# Mutating a minibinder against a TNase-like domain-containing protein

The target is a TNase-like domain-containing protein from Pseudomonadaceae.

Target sequence: MRRILSILLLSLSGAALAHEQCRVSAIDSGDRLTCRGDDGLSRSIHLRGIEAPDEPFAQRARETLQRLALGRTASLRAAQRQADGTLRAAVWVEPADCPGCGQTLDAGRALLSVGLARWRSADEQDAEEQGQYAFEEQEARARRIGLWRAP

Starting binder: SLDVRYSAIQDDLGDWIVFIPLDSEERVLARAKISGGVVKKLNFSSGVSDEEKRAVLELAAQAARDKAQ

Predicted starting complex, target first:
Amino acid sequence: MRRILSILLLSLSGAALAHEQCRVSAIDSGDRLTCRGDDGLSRSIHLRGIEAPDEPFAQRARETLQRLALGRTASLRAAQRQADGTLRAAVWVEPADCPGCGQTLDAGRALLSVGLARWRSADEQDAEEQGQYAFEEQEARARRIGLWRAP
Amino acid sequence: SLDVRYSAIQDDLGDWIVFIPLDSEERVLARAKISGGVVKKLNFSSGVSDEEKRAVLELAAQAARDKAQ
């Protein structure tokens, strides 16, 4: 049973293992968090594709990311280790308003959508993620929400 | 009929931004803006089928009703 189950689970998990999972244990800023893996090791994460705003929105961005992600299991997409040991990754979490949905909320995209982050277009993103992030920033700017209230 | 599954975040104008995922997958089918209980804008991700679009429309309408209160 254990070998058969392990083989089947590894095959399915291997197909999906582009995404590391960890539990968010701290929010360090509006674009950085700490996440503890099943190996017991903590990882410093910079959310890919976003940059937190300066004050007066910096604290609100941090608090919003905290509401979205703190204490949640996160799925890290395409994590890339930086020279300082930080991982740059898209962070997908289970939404608070959809228990049991799995990690279906892209926290960075959500912050962009409400004007609490800038899109960091220099970060590597696949074409779909790049288009989504650009769109969310463009919409927030056009609607003058969050950090875009004073263009 | 599909279960209504979405995540939502509210902006400082009081509008809701709603992401409609593919059932527990790490993929979003659509993004909606809801204002005053009405779907004001709906954008589909690439590769969304006509059947999926119909389901998304039902889910977006449900999300608008949920946020009308």

All structures and binding effects here are computed rather than measured, so they may be mistaken.

1. The binder mutation K33R has a positive predicted effect. In the third strand, lysine and arginine both rest against target R143, despite sharing its positive charge. The differences appear nearby: binder R31 gains packing against target E136, and binder K41 against target F135 and E139. The broad, flat end of arginine may help these neighbours settle onto the target helix, although its own contacts do not explain the gain. This mutant becomes the incumbent, the design to beat.

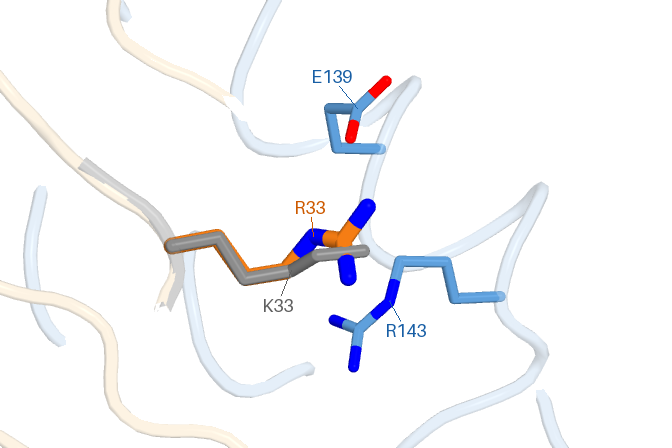
K33R near target E139 and R143, with the old side chain in gray, the new one in orange and target residues in blue. Only one of the repeated predictions is pictured each time, with dashes for its possible hydrogen bonds; the text follows the consensus of the predictions, so the two can differ.

2. S7I, in the binder's first strand, is expected to leave affinity about the same. Serine lies against target P95, and isoleucine keeps that contact while also reaching target L105. A hydrophobic side chain suits these nonpolar partners, but the added contact brings no clear advantage, so S7 stays.

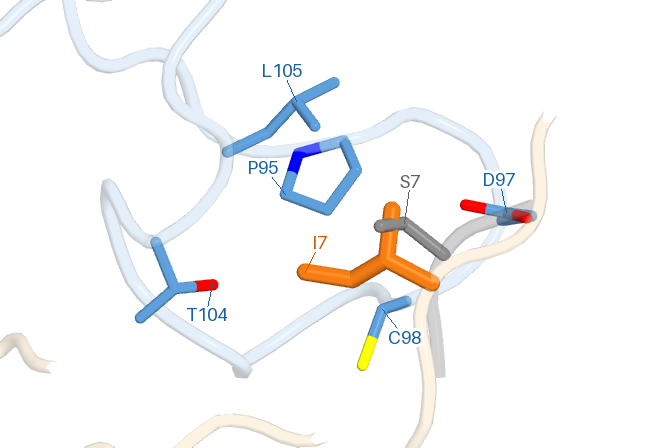
S7I with target P95, D97, C98, T104 and L105.

3. The E26S mutant performs on a par with the incumbent in silico. In the binder's third strand, glutamate forms a salt bridge with target R77, hydrogen-bonds to target H19 and leans on target Q103. Serine gives these up, keeps the backbone hydrogen bond to R77 and adds a bond to the Q103 backbone. Either the new bond compensates or the glutamate contributes little. The mutation is not kept.

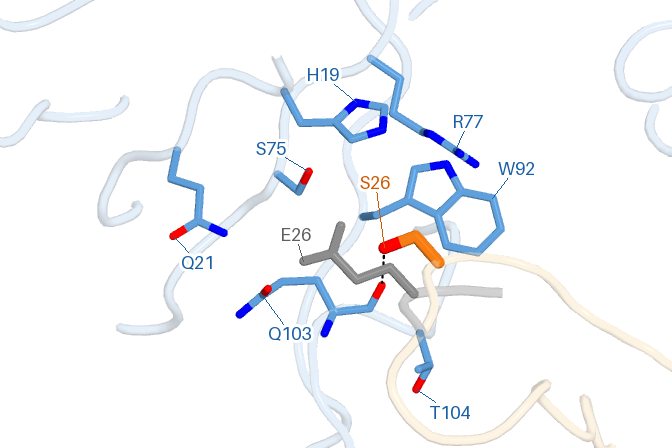
E26S among target residues including H19, R77 and Q103.

4. For S7R, the predicted effect is strongly negative. Where serine sits against target P95, arginine's contacts cannot be read, because the mutant has no reliably modelled binding arrangement. Since isoleucine is tolerated here, a reasonable inference is that a long, charged side chain fits poorly beside the nonpolar target residues P95 and L105. The incumbent stands.

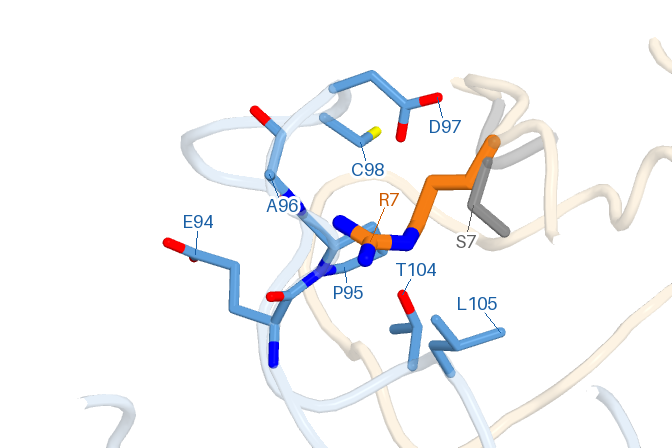
S7R laid onto the earlier design's pose, near target P95, D97 and L105.

5. F19D is expected to reduce affinity sharply. From the binder's second strand, phenylalanine presses against target L105, R109 and A110. Aspartate replaces this packing with a salt bridge to R109, and binder R31 also loses contact with target F135. A charged group is costly to strip of water, and the new ion pair is probably poor compensation for a ring covering a largely nonpolar patch. F19 is retained.

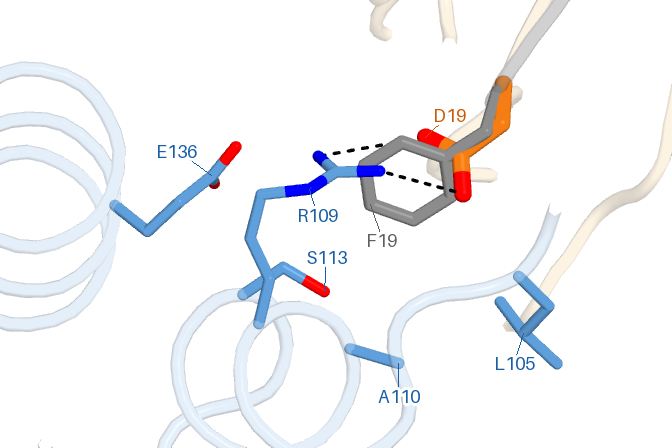
F19D facing target L105, R109, A110, S113 and E136.

6. With A8R, in the first strand, the predicted effect is neutral. Alanine's backbone hydrogen bond to target D97 gives way to a salt bridge with the same residue, while binder R5 picks up contact with target C101. The charges are complementary, but trading one polar interaction for another seems to come out even. The binder keeps A8.

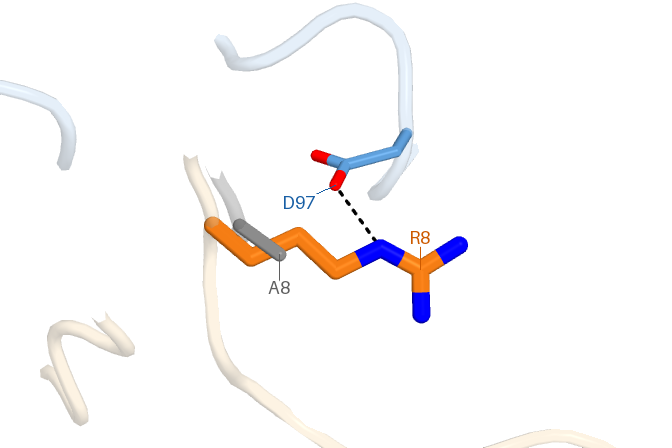
A8R beside target D97.

7. The D11Y mutant underperforms in silico by a wide margin. Aspartate, in the binder's first strand, nestles against target V114 and I145 and forms a salt bridge with target R143. With tyrosine, the binder's placement is too uncertain to assign contacts. The mutation both removes a charge and adds a large ring, and this mutant alone cannot separate the two effects. It is discarded.

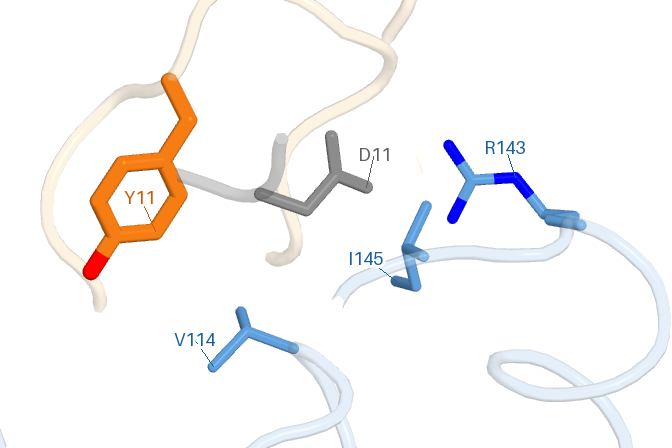
D11Y superimposed on the earlier design's pose, with target V114, R143 and I145.

8. The L59V mutant outperforms the incumbent in silico. This position lies in the binder's helix, and neither leucine nor valine makes lasting contact with the target. At the interface, binder R5 gains packing against target C101. The smaller side chain might adjust how the helix supports the strands, but the same R5 contact appears with A8R to no benefit, so the contacts leave this result unexplained. L59V joins K33R in the incumbent.

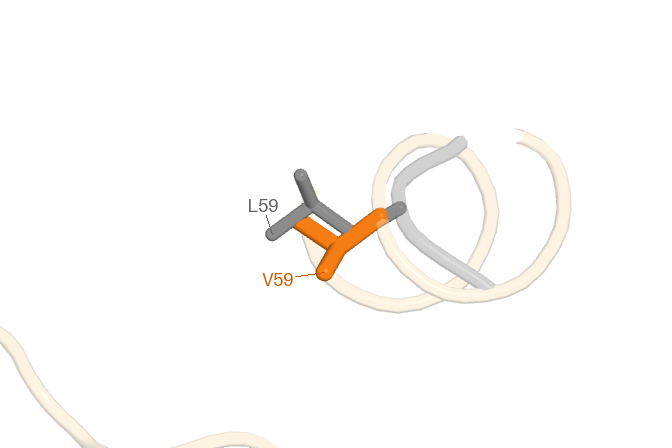
L59V, with no target residue close enough to be drawn.

9. A large reduction in affinity is expected from D11W. Aspartate's packing against target V114 and I145 and its salt bridge to target R143 give way to a complex that cannot be modelled with confidence. Tryptophan thus behaves like tyrosine, which suggests limited room for a ring, though the missing charge remains a possible cause. The incumbent is unchanged.

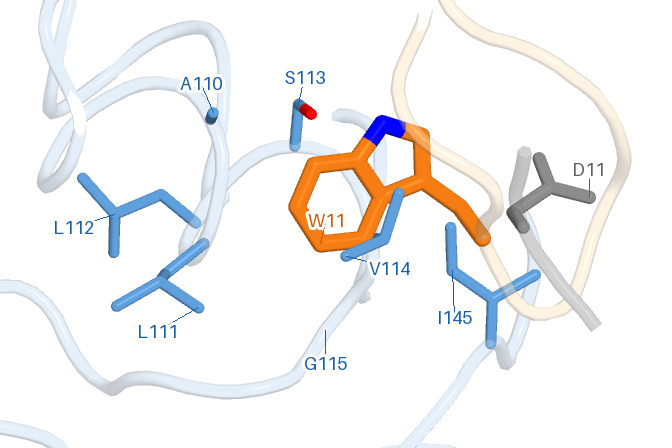
D11W placed on the earlier design's pose, near target residues including S113, V114 and I145.

10. E26I has a negative predicted effect. Isoleucine preserves the backbone hydrogen bond to target R77 and lies against target R77 and W92. It lacks glutamate's salt bridge to R77, hydrogen bond to target S75 and packing with target Q103. Serine drops the salt bridge without penalty, so lost charge is an unlikely explanation. Isoleucine's bulk, branching right beside the backbone, may be awkward here. E26 stays.

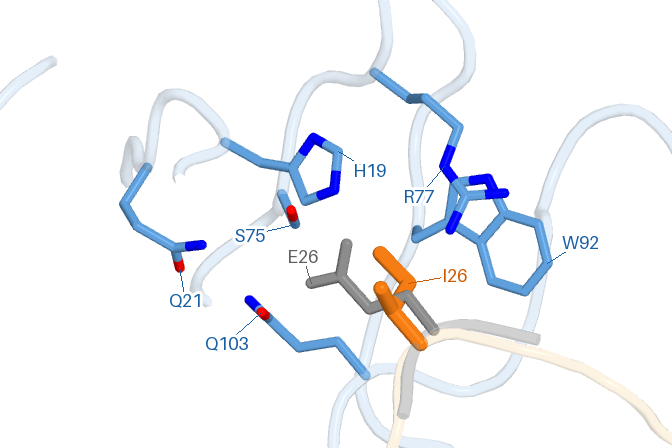
E26I with target residues including S75, R77, W92 and Q103.

11. E26L roughly matches the incumbent in silico. Leucine exchanges glutamate's polar bonds for packing across target H19, S75, R77, W92 and Q103. Elsewhere, binder S7 reaches target L105, while binder A8 loses its bond to target D97 and binder D15 its packing with target R143. Leucine and isoleucine are the same size, so their different outcomes point to shape more than hydrophobicity. The mutation is not carried forward.

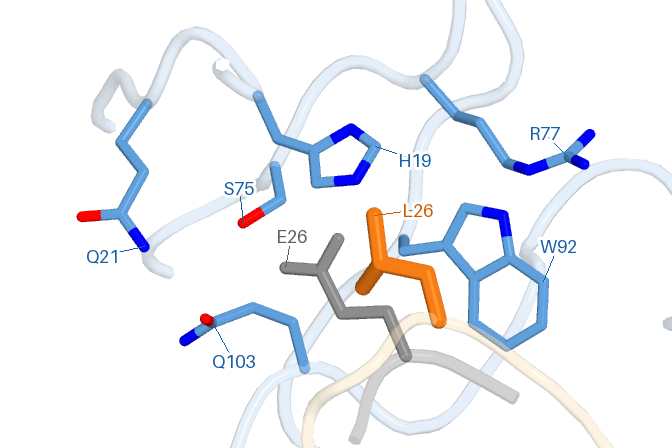
E26L surrounded by target H19, Q21, S75, R77, W92 and Q103.

12. Little change in affinity is expected from D11S. Serine still touches target V114 and I145 but forms no salt bridge with target R143, and neighbouring binder D12 stops packing against I145. The charge at position 11 therefore looks dispensable, making bulk the likelier problem with tyrosine and tryptophan. The incumbent keeps D11.

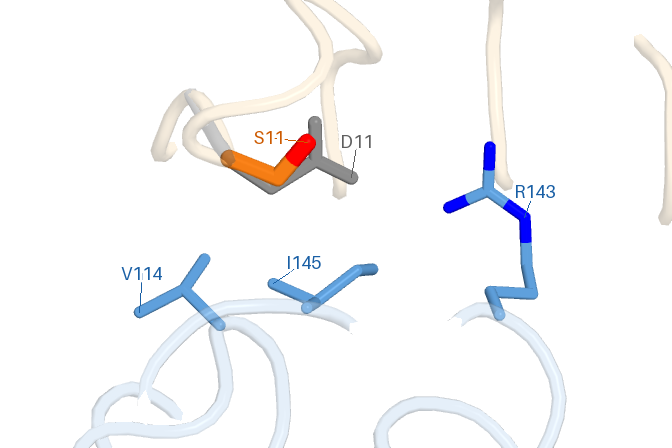
D11S next to target V114, R143 and I145.

13. The D11F mutant underperforms in silico. Like serine, phenylalanine keeps contact with target V114 and I145 and loses the salt bridge. Here, however, more of the adjoining loop lets go: binder D12 and L13 both come off I145, and D12 loses its hydrogen bond to the backbone of target G146. A ring seems to displace this loop, consistent with all three aromatic mutants faring worse than the small residues. The mutation is dropped.

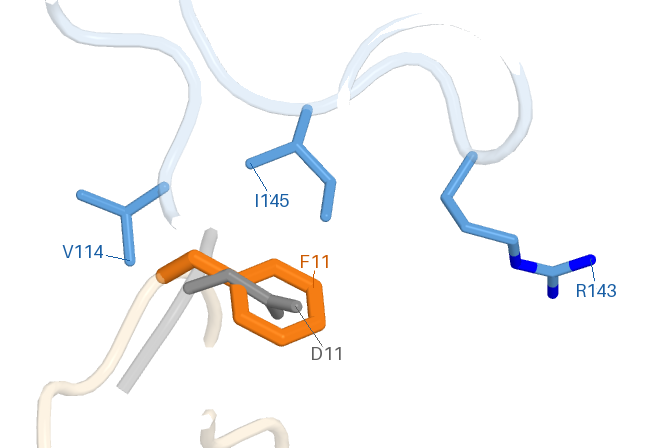
D11F alongside target V114, R143 and I145.

14. K41R, in the binder's fourth strand, has no clear predicted effect. Both lysine and arginine lie against target F135 and E139 and form a salt bridge with E139. Each offers a long nonpolar stem with a positive tip, which appears to serve equally well in either form. K41 remains.

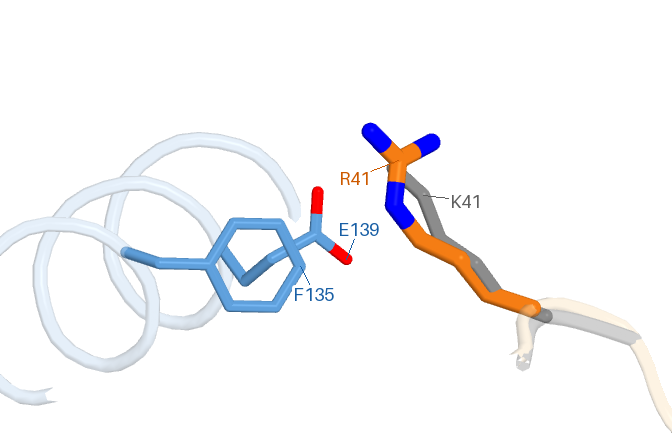
K41R with target F135 and E139.

15. In silico, S45A comes out about level with the incumbent. This loop serine only grazes target E128 and Q132, and alanine only brushes E128. Around it, binder S46 loses its hydrogen bonding to E128, while binder R27 gains a salt bridge to that residue. The target glutamate changes partners, apparently at no net cost. S45 is kept.

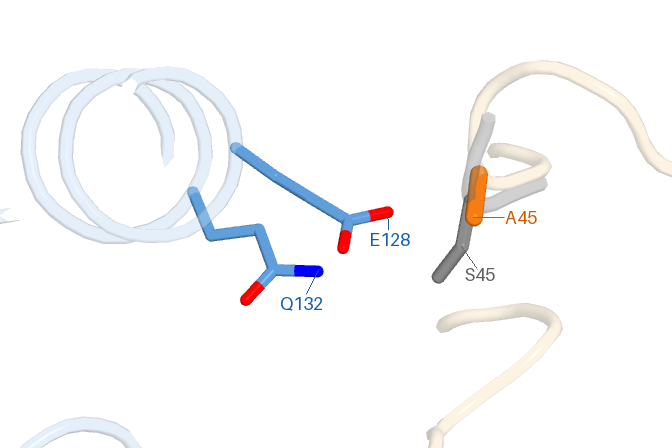
S45A near target E128 and Q132.

16. E26G is expected to leave affinity essentially unchanged. Glycine gives up the bonds to target S75 and R77 and makes only glancing contact with target R77, W92 and T104. Binder S7 and F19 gain packing with target L105 and E136, respectively, while binder A8, D15 and R31 lose interactions with target D97, R143 and R109. That the whole side chain can go suggests it carries little of the interface. The incumbent stays as it is.

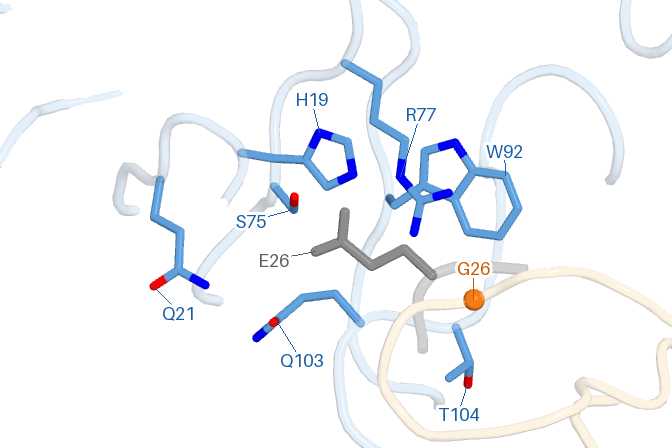
E26G amid target residues including S75, R77, W92 and T104.

17. D23V is expected to enhance affinity. Aspartate in this binder loop has no consistent target partner, whereas valine settles against target C101. Nearby, binder E26 trades its hydrogen bond to target S75 and salt bridge to target R77 for a bond to the backbone of target Q103 and packing with target T104. A small hydrophobic side chain probably suits the cysteine better than a carboxylate does, and the shift at E26 may also contribute. The mutation is kept.

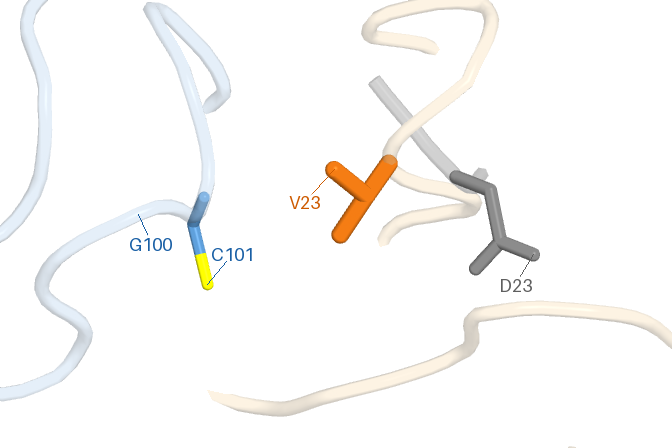
D23V beside target G100 and C101.

The best design overall combines K33R, L59V and D23V, and it outperforms the starting binder in silico by a large margin, with a confidently modelled interface.

Final binder: SLDVRYSAIQDDLGDWIVFIPLVSEERVLARARISGGVVKKLNFSSGVSDEEKRAVLEVAAQAARDKAQ

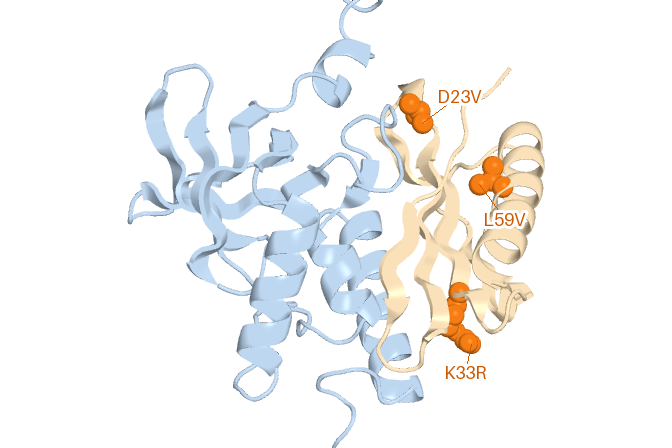
The whole final complex, with the target in pale blue, the binder in pale orange and the side chains that differ from the start as orange spheres.

The predictions favor a binder that covers the target's nonpolar surface around L105, A110 and V114. Binder F19 has the clearest support in this role, with its ring strongly preferred to aspartate. Binder I9, I17, P21 and V28 also pack against the target, though their importance is untested. Valine is favored over aspartate at binder position 23, next to target C101.

Near target V114 and I145, the predictions favor a small residue at binder position 11, either aspartate or serine, which appears to leave room for the following loop to reach the target. Long, positive side chains at binder positions 31 and 41 pair with target E136 and E139, and either lysine or arginine serves at 41. Arginine at binder position 33 and valine at 59 are also preferred, for reasons their own contacts do not reveal.

The changes to avoid on the binder, according to the predictions, are aromatic rings at 11, aspartate at 19, arginine at 7 and isoleucine at 26, a position that otherwise accepts glutamate, serine, leucine or glycine. Positions 8 and 45 tolerate the mutations tried. Across the series, preserving nonpolar packing and fitting the available space appear to matter more for predicted affinity than adding or keeping a salt bridge.